The target was a DUF4258 domain-containing protein from a Methanosarcinales archaeon.

Target sequence: MKNPHIKGMESDVIVTLKDPDFIRQSRIDMNVYLFYREIEYNNKNYHMCVVTSKIKRFIITAYITDRIKEGVQIWKK

Starting Fv (VH and VL, each numbered sequentially): VH: QVQLVQSGAEVKKPGSSVKVSCKASGGTLNNHIVSWVRQAPGQGLEWMGGIIPFLGMANYAQKFQGRVTITADESTSTAYMELSSLRSEDTAVYYCARNDDGGNGLAFAYWGRGTLVTVSS VL: DIQMTQSPSTLSASVGDRVTITCRASEGIDSYLAWYQQKPGKAPKLLIYKASSLQSGVPSRFSGSRSGTEFTLTISSLQPDDFATYYCQQNIEVPWTFGGGTKVEIK

The predicted pose of the binder on its target:
Amino acid sequence: MKNPHIKGMESDVIVTLKDPDFIRQSRIDMNVYLFYREIEYNNKNYHMCVVTSKIKRFIITAYITDRIKEGVQIWKK
Amino acid sequence: QVQLVQSGAEVKKPGSSVKVSCKASGGTLNNHIVSWVRQAPGQGLEWMGGIIPFLGMANYAQKFQGRVTITADESTSTAYMELSSLRSEDTAVYYCARNDDGGNGLAFAYWGRGTLVTVSS
Amino acid sequence: DIQMTQSPSTLSASVGDRVTITCRASEGIDSYLAWYQQKPGKAPKLLIYKASSLQSGVPSRFSGSRSGTEFTLTISSLQPDDFATYYCQQNIEVPWTFGGGTKVEIK
């Protein structure tokens, strides 16, 4: 986790992987799953997005966003 | 080529439960999404739910929420669907299905032959 | 949930006819629409994925198209082997819903 937008939020990344609100398959790379979880950051509601490889089962990157990337929704809470 | 091998037909009493298995042969379920689809006699296809096997995370259609449990065993490439509190209207053929290896669309490229579950008193 | 409205429910046609089946989504699904063929006593068979892509091993007389939220399966010249029921399915988001089906009967 080396994205400046998630510095100090490593526990939120872990929670997002363990308890996401929904999971999407990336439209750009079908081997990529996007785990989304609502978070509060600076008194505003955003999503943590954790980007993973489904084949190698590791985290590619993570970031906070106010926009959910388009993708096929393969799971929801 | 991948084949989905389902457990055999079952006859059940109302109020009981059924557990149907779906095993991949010549391939795997592990990096795919497995769905269960049923079809009552003379009726259309109805998606019941699905699972992402390596995550163990399942979704269910609202109609079946609370009565259906979908699980998977990565080590045997087998998915399971258990339906409880059976009623006569649950008489149907139950299919498992898996998405395509290539292409992006998650369409069901592979289907089991179906498992007939008959619920009668 | 996304509803898929499929029409007609039943269609009678002769060998050689051009057959068109329509499916409409209740909301945007991009091109995440599949078409299946099912014969009595058999599991469904994938024909078309992502609205217009032909599955491997499917005859080229089958094609799919999209206009907004309306999707069409076309059989350019109906063959005896094409007597079956056809289903559309959206797969952009769970629950992945099917259309009601179209039974194609040989006249």

All structures and effects described here are a structural model's predictions, plausible but never verified by measurement.

Round 1 introduced VH F54M, VH N59I and VL N91F; the binder was predicted to bind less readily than its parent, the starting Fv. VH F54 had packed against target Y33, K54 and R57, whereas methionine reached only K54. Isoleucine at VH 59 still lay against target W75 and K76 but could not hydrogen-bond to the K76 backbone. VL 91 remained peripheral. Elsewhere, new contacts with target Q73 came alongside the loss of VH L106 packing on target Q25 and of a salt bridge between VL D30 and target R27.

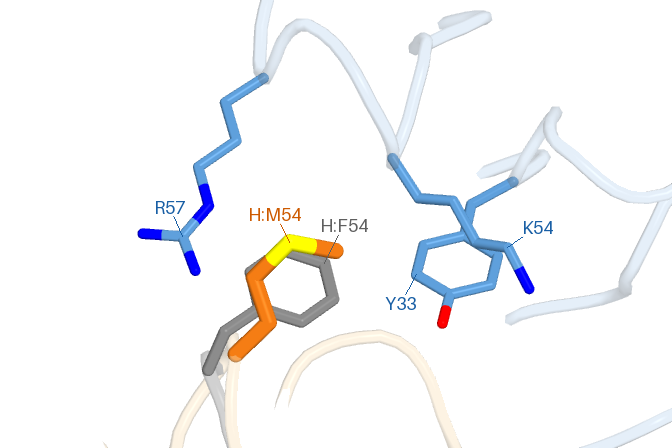
VH F54M beside target Y33, K54 and R57, with the old side chain gray, the new one orange and target residues blue. In every panel, a dashed line is a polar contact in that particular model; only those that persist from model to model count as bonds in the text.

In round 2, the predicted consequence of VH M57I, VH N59M, VH G103L and VL V94N was greatly weakened binding. No reliable pose emerged. In the parent, VH M57 and VL V94 both packed against target W75, so branching the former and making the latter polar may have disturbed a shared hydrophobic contact.

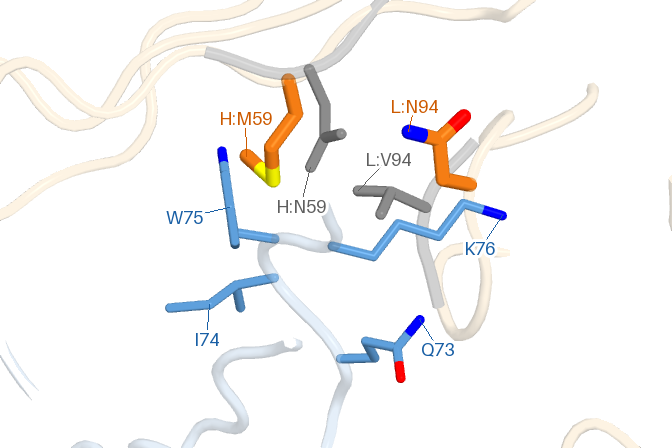
VL V94N and VH N59M laid onto the parent's pose, near target Q73 to K76.

In the round 3 variant, carrying VH H32Y, VH P53F, VH G103P and VL E93V, predicted recognition improved over the parent. The contacts offered little explanation. VH 32 and 53 still made no steady contact, the new proline only grazed target M30, and valine packed on target Q73 as glutamate had. VH I52 gained packing on target W75, while VH N59 lost its packing on target K76. Proline might have stiffened CDR-H3, but no mutation could be credited alone. This variant became the parent.

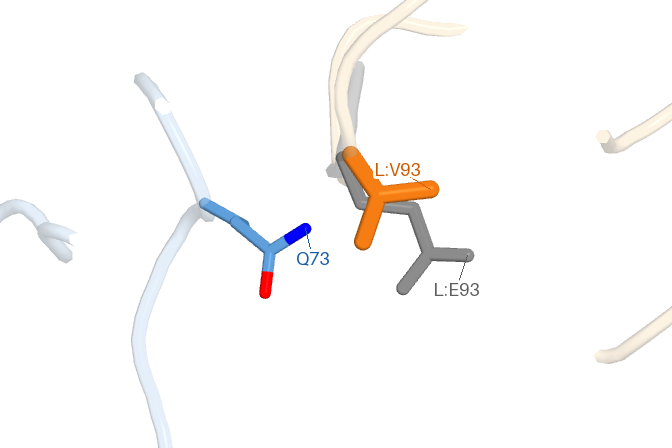
VL E93V beside target Q73.

Round 4 combined VH N59K, VH G102P, VL Y32W and VL V94I, and the predicted result was, in short, much worse. The complex could not be modelled with confidence. VL V94 had paired its backbone with target Q73 and packed against I74, W75 and K76, a site that may have little room for more bulk. Lysine at VH 59 also removed the amide that bonded to the target K76 backbone.

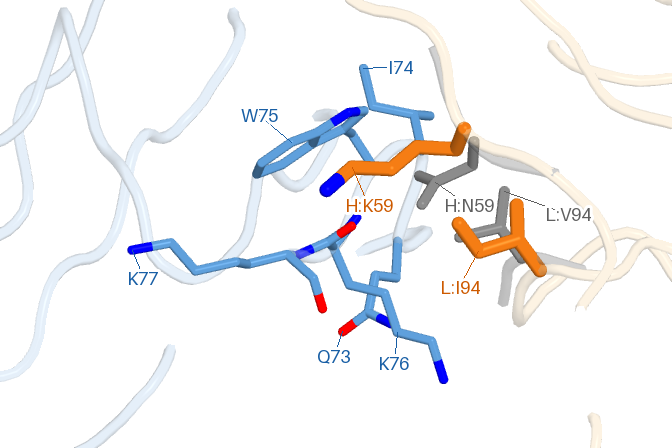
VL V94I and VH N59K superimposed on the parent's pose, with target Q73 to K77.

Round 5 introduced VH I52L with VL D30N, N91D and I92R; the binder was expected to bind far less readily. Without a dependable pose, the cause was uncertain. VH I52 had fitted against target Y33, I74 and W75, where even leucine's different branching could matter. The VL mutations altered charges around the backbone hydrogen bond between VL 92 and target Q73.

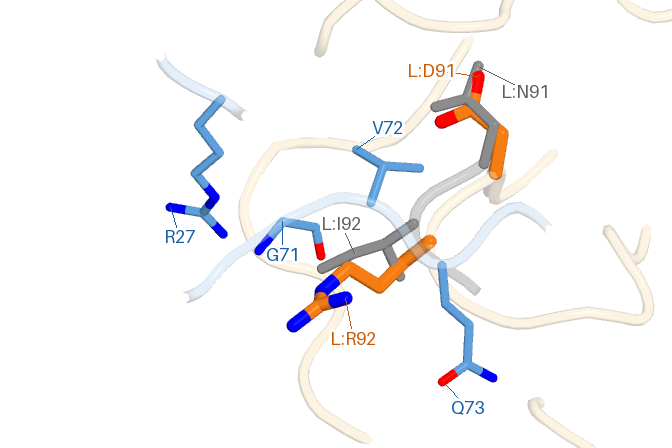
VL I92R and N91D placed on the parent's pose, near target R27, G71, V72 and Q73.

In round 6, the modelled consequence of VH I33P, VH I52R, VH L106M and VL I92D was severely weakened binding. No convincing pose was found. The three original VH side chains had together covered target Q25, Y33, V72, I74 and W75. Arginine at VH 52 plausibly suited this largely nonpolar patch poorly, since burying an unpaired charge is costly.

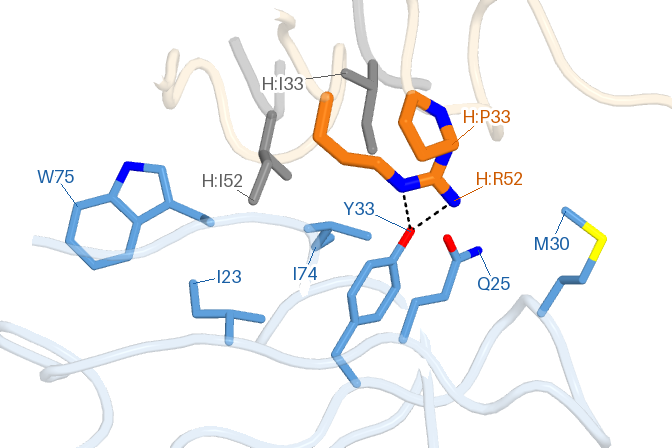
VH I52R and I33P with target I23, Q25, M30, Y33, I74 and W75.

In the round 7 variant, with VH N59H, VH G102A, VH L106Y and VL N91Y, predicted recognition was poorer than in the parent. Tyrosine at VH 106 kept leucine's packing on target Q25 and V72, reached I74 and hydrogen-bonded to Q25. Histidine at VH 59 retained the bond to the target K76 backbone but packed on K76 instead of W75. The other two positions stayed marginal. Losing the W75 contact may have mattered, although the contacts did not clearly explain the decline.

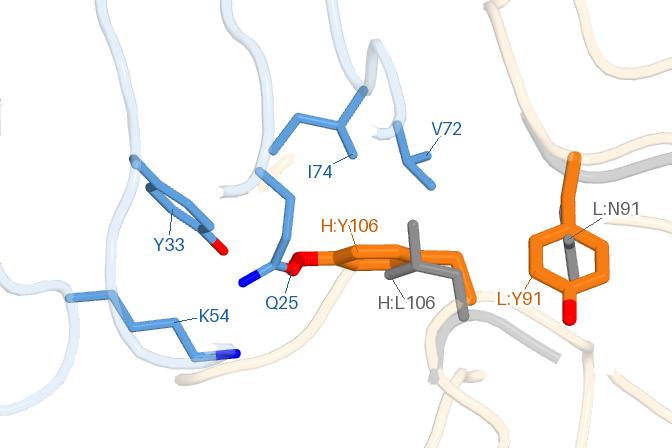
VH L106Y and VL N91Y among target Q25, Y33, K54, V72 and I74.

Round 8 combined VH N30W, VH N59M and VL I92V, for a prediction best summarized as far worse. The variant had no trustworthy pose. Methionine could not reproduce the side-chain hydrogen bond from VH N59 to target K76, and tryptophan added considerable bulk where VH N30 had only brushed target R57.

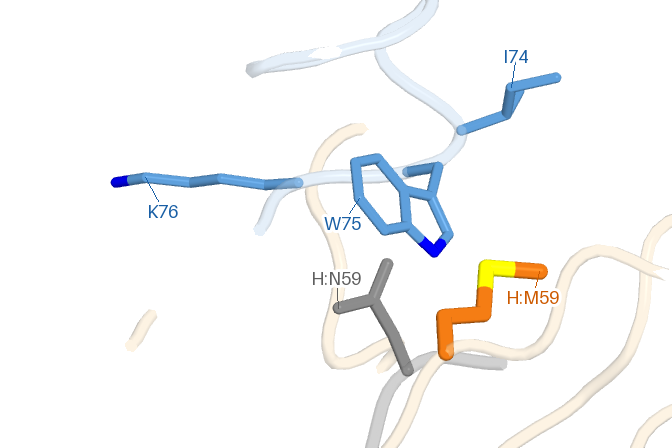
VH N59M beside target I74, W75 and K76.

Round 9 introduced VH I33Y, VL I92E and VL W96T; the binder was predicted to bind about as before. Glutamate kept the bond from VL 92 to target Q73, as befits a backbone interaction. Packing on target I74 faded at VH 33 and vanished at VL 96, and VH L106 left target V72. Possible compensation came from VH I52 reaching target I23, VH L55 reaching target Y33, another VL V94 hydrogen bond to target Q73, and VL D30 no longer lying near the like-charged target E70. The parent was retained.

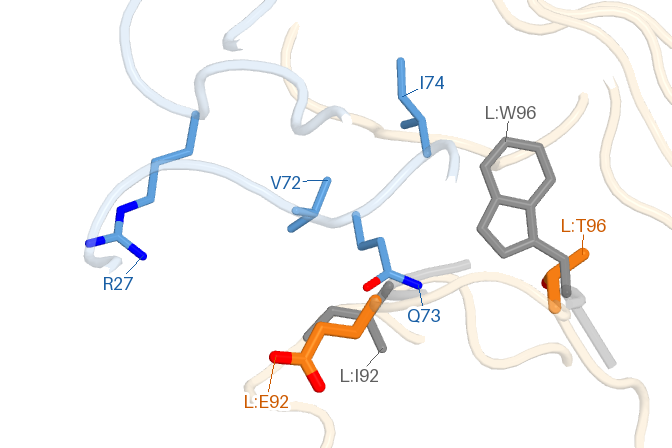
VL I92E and W96T near target R27, V72, Q73 and I74.

In round 10, the computed consequence of VH G105E with VL D30Y, Y32F and V94P was much weaker binding. Several contacts were nevertheless added: VH E105 packed on target M30, VL Y30 replaced a repulsion with a hydrogen bond to target E70, and VL F32 reached target R27. Proline at VL 94, which lacks a backbone NH, lost the pairing with target Q73 and the packing on W75 and K76, though it packed on Q73 and I74 and bonded to K76. These losses probably outweighed the gains.

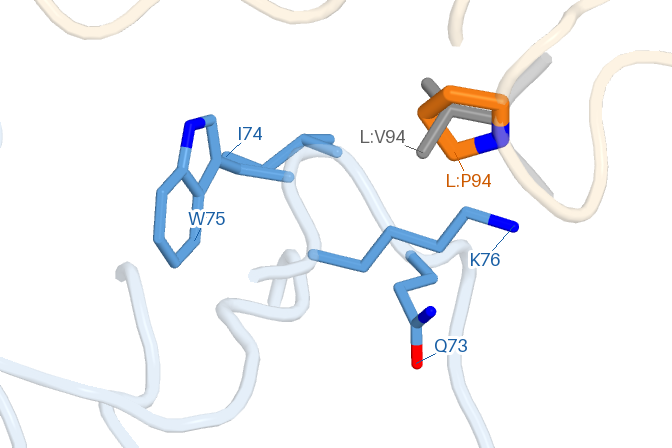
VL V94P beside target Q73, I74, W75 and K76.

In the round 11 variant, bearing VH N59F, VH P103F and VL V93T, predicted recognition was far poorer than in the parent. Its placement was unresolved. Phenylalanine removed the hydrogen-bonding group at VH 59 and any proline restraint at VH 103, while threonine added polarity where valine had packed on target Q73.

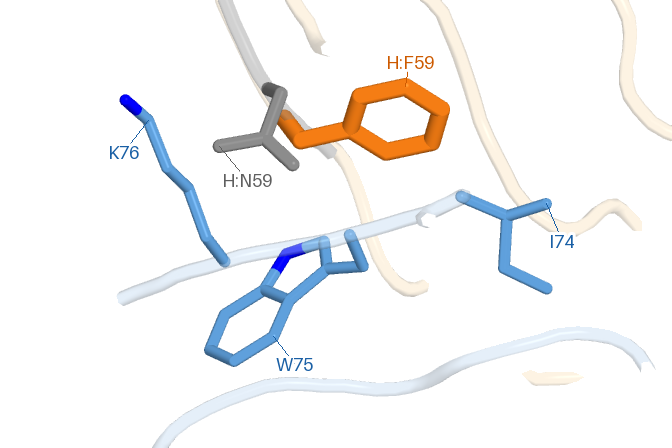
VH N59F overlaid on the parent's pose, with target I74, W75 and K76.

Round 12 combined VH M57Q, VH P103W, VL N91D and VL V93N, and the prediction was, in a word, worse. Methionine at VH 57 had spanned target P20, I23 and W75, but glutamine kept only W75, suggesting that this patch preferred a nonpolar chain. Tryptophan at VH 103 found no steady partner, and the two VL positions kept their earlier contacts.

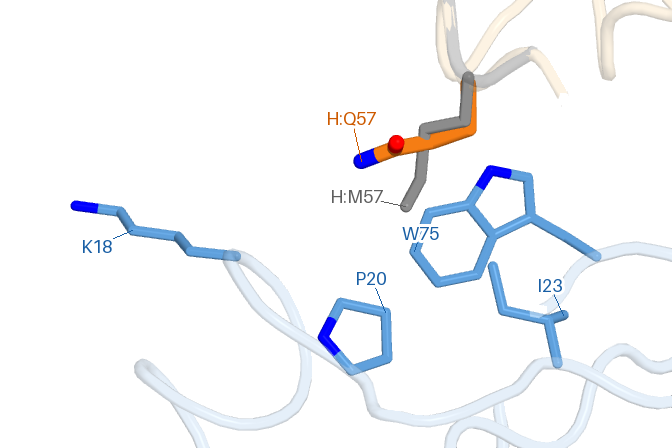
VH M57Q near target K18, P20, I23 and W75.

Round 13 introduced VH I33W, VH M57I, VH N59S and VL W96Y; the binder was expected to bind much less readily. No pose was well supported. Both VH I33 and VL W96 had packed on target I74, and the shorter residues at VH 57 and 59 may have fallen short of their partners around target W75.

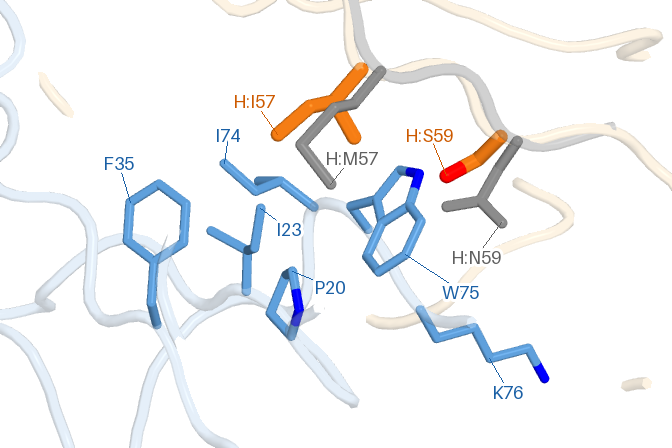
VH M57I and N59S set on the parent's pose, with target P20, I23, F35 and I74 to K76.

In round 14, the predicted consequence of VH N30D, VH L106R, VL Y32Q and VL V94G was sharply weakened binding. The pose was indeterminate. VH L106 and VL Y32 had both covered target V72, so charged or polar replacements probably suited it poorly, and glycine removed the VL 94 side chain altogether.

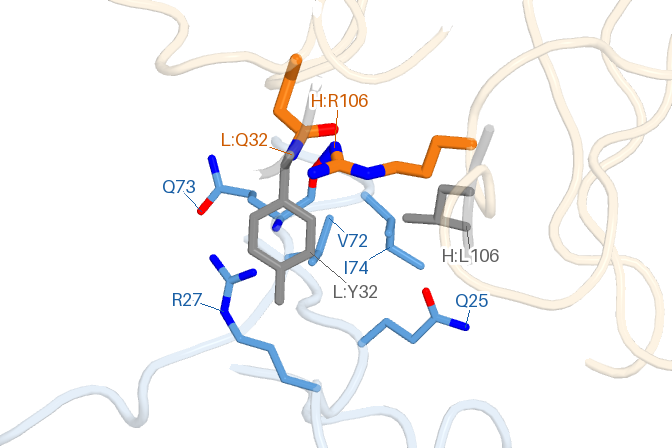
VH L106R and VL Y32Q with target Q25, R27, V72, Q73 and I74.

In the round 15 variant, with VH F54G, L55Q and M57S, modelled recognition fell far below that of the parent. No credible complex was obtained. These CDR-H2 residues had packed against target P20, I23, Y33, F35, K54, R57 and W75, and stripping their hydrophobic side chains probably removed a major anchor.

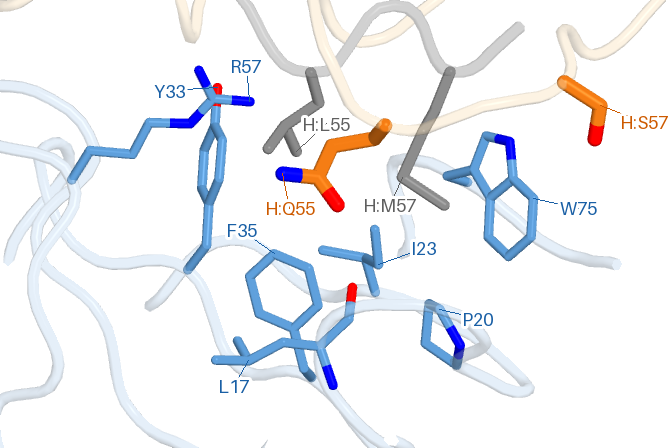
VH L55Q and M57S near target P20, I23, Y33, F35, R57 and W75.

Round 16 combined VH N99L, G102Y and A107P, and the prediction was, in a word, better. Positions 99 and 107 made no steady target contact before or after, and tyrosine, like glycine, only skimmed target M30. However, the unchanged VH D101 gained a hydrogen bond to target Q25 and packing on M30, and VH L55 reached target Y33. The mutations may jointly have shaped CDR-H3 to present D101. This variant became the parent.

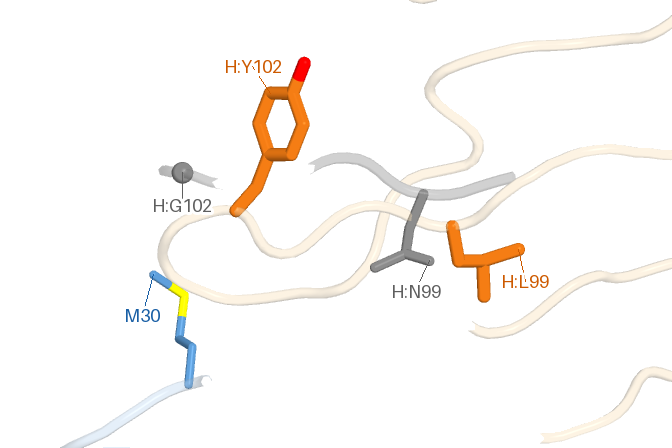
VH G102Y and N99L near target M30, with the earlier binder laid onto the new pose.

Round 17 introduced VH F54W, VH D101Q and VL W96F; the binder was predicted to bind less readily. Neutral glutamine hydrogen-bonded to target Y33 and K54 but lost aspartate's salt bridge to K54 and its contacts with Q25 and M30. Tryptophan at VH 54 missed target R57, phenylalanine at VL 96 kept target V72 but lost I74, and VH I52 and L55 both left target Y33. Any of these losses could have contributed.

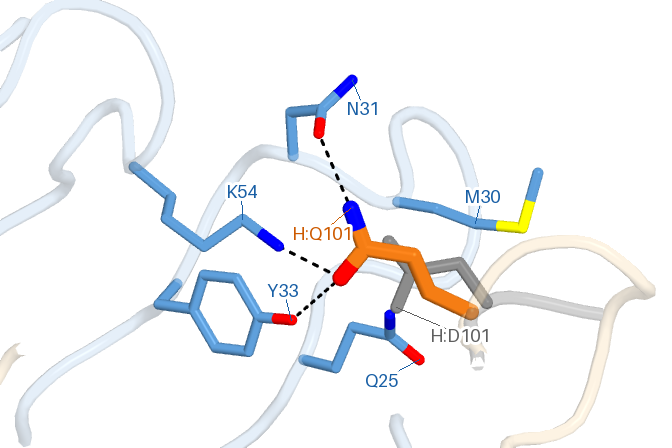
VH D101Q among target Q25, M30, N31, Y33 and K54.

The best design was the round 16 variant, with a confidently modelled interface and far better predicted binding than the starting Fv. It carried VH H32Y, P53F, N99L, G102Y, G103P and A107P, and VL E93V.

Final sequence: VH: QVQLVQSGAEVKKPGSSVKVSCKASGGTLNNYIVSWVRQAPGQGLEWMGGIIFFLGMANYAQKFQGRVTITADESTSTAYMELSSLRSEDTAVYYCARLDDYPNGLPFAYWGRGTLVTVSS VL: DIQMTQSPSTLSASVGDRVTITCRASEGIDSYLAWYQQKPGKAPKLLIYKASSLQSGVPSRFSGSRSGTEFTLTISSLQPDDFATYYCQQNIVVPWTFGGGTKVEIK

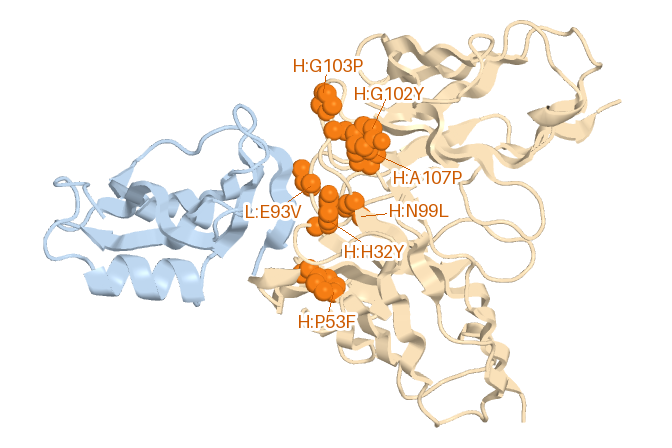
The final complex, with the target pale blue, the binder pale orange and side chains that differ from the start as orange spheres.

Overall, the predictions favored hydrophobic coverage of the target's strands: VH I52, F54, L55 and M57 over target P20, I23, Y33, F35 and W75, and VH L106 and VL Y32 over target V72. VH I33 and VL W96 covered target I74, but were replaceable in one combination. Backbone hydrogen bonds from VL 92 and 94 to target Q73 and from VH A58 to target W75 held the strand, with a compact valine preferred at VL 94 and asparagine at VH 59 for the target K76 backbone. Acidic VH D101 and E74 complemented target K54 and R57.

The predictions disfavored polar or shortened replacements for the hydrophobic CDR-H2 residues, and every variant that altered VH 59 or VL 94, although no mutation was tested alone. They favored keeping these anchors and varying neighboring loop positions that made little direct contact.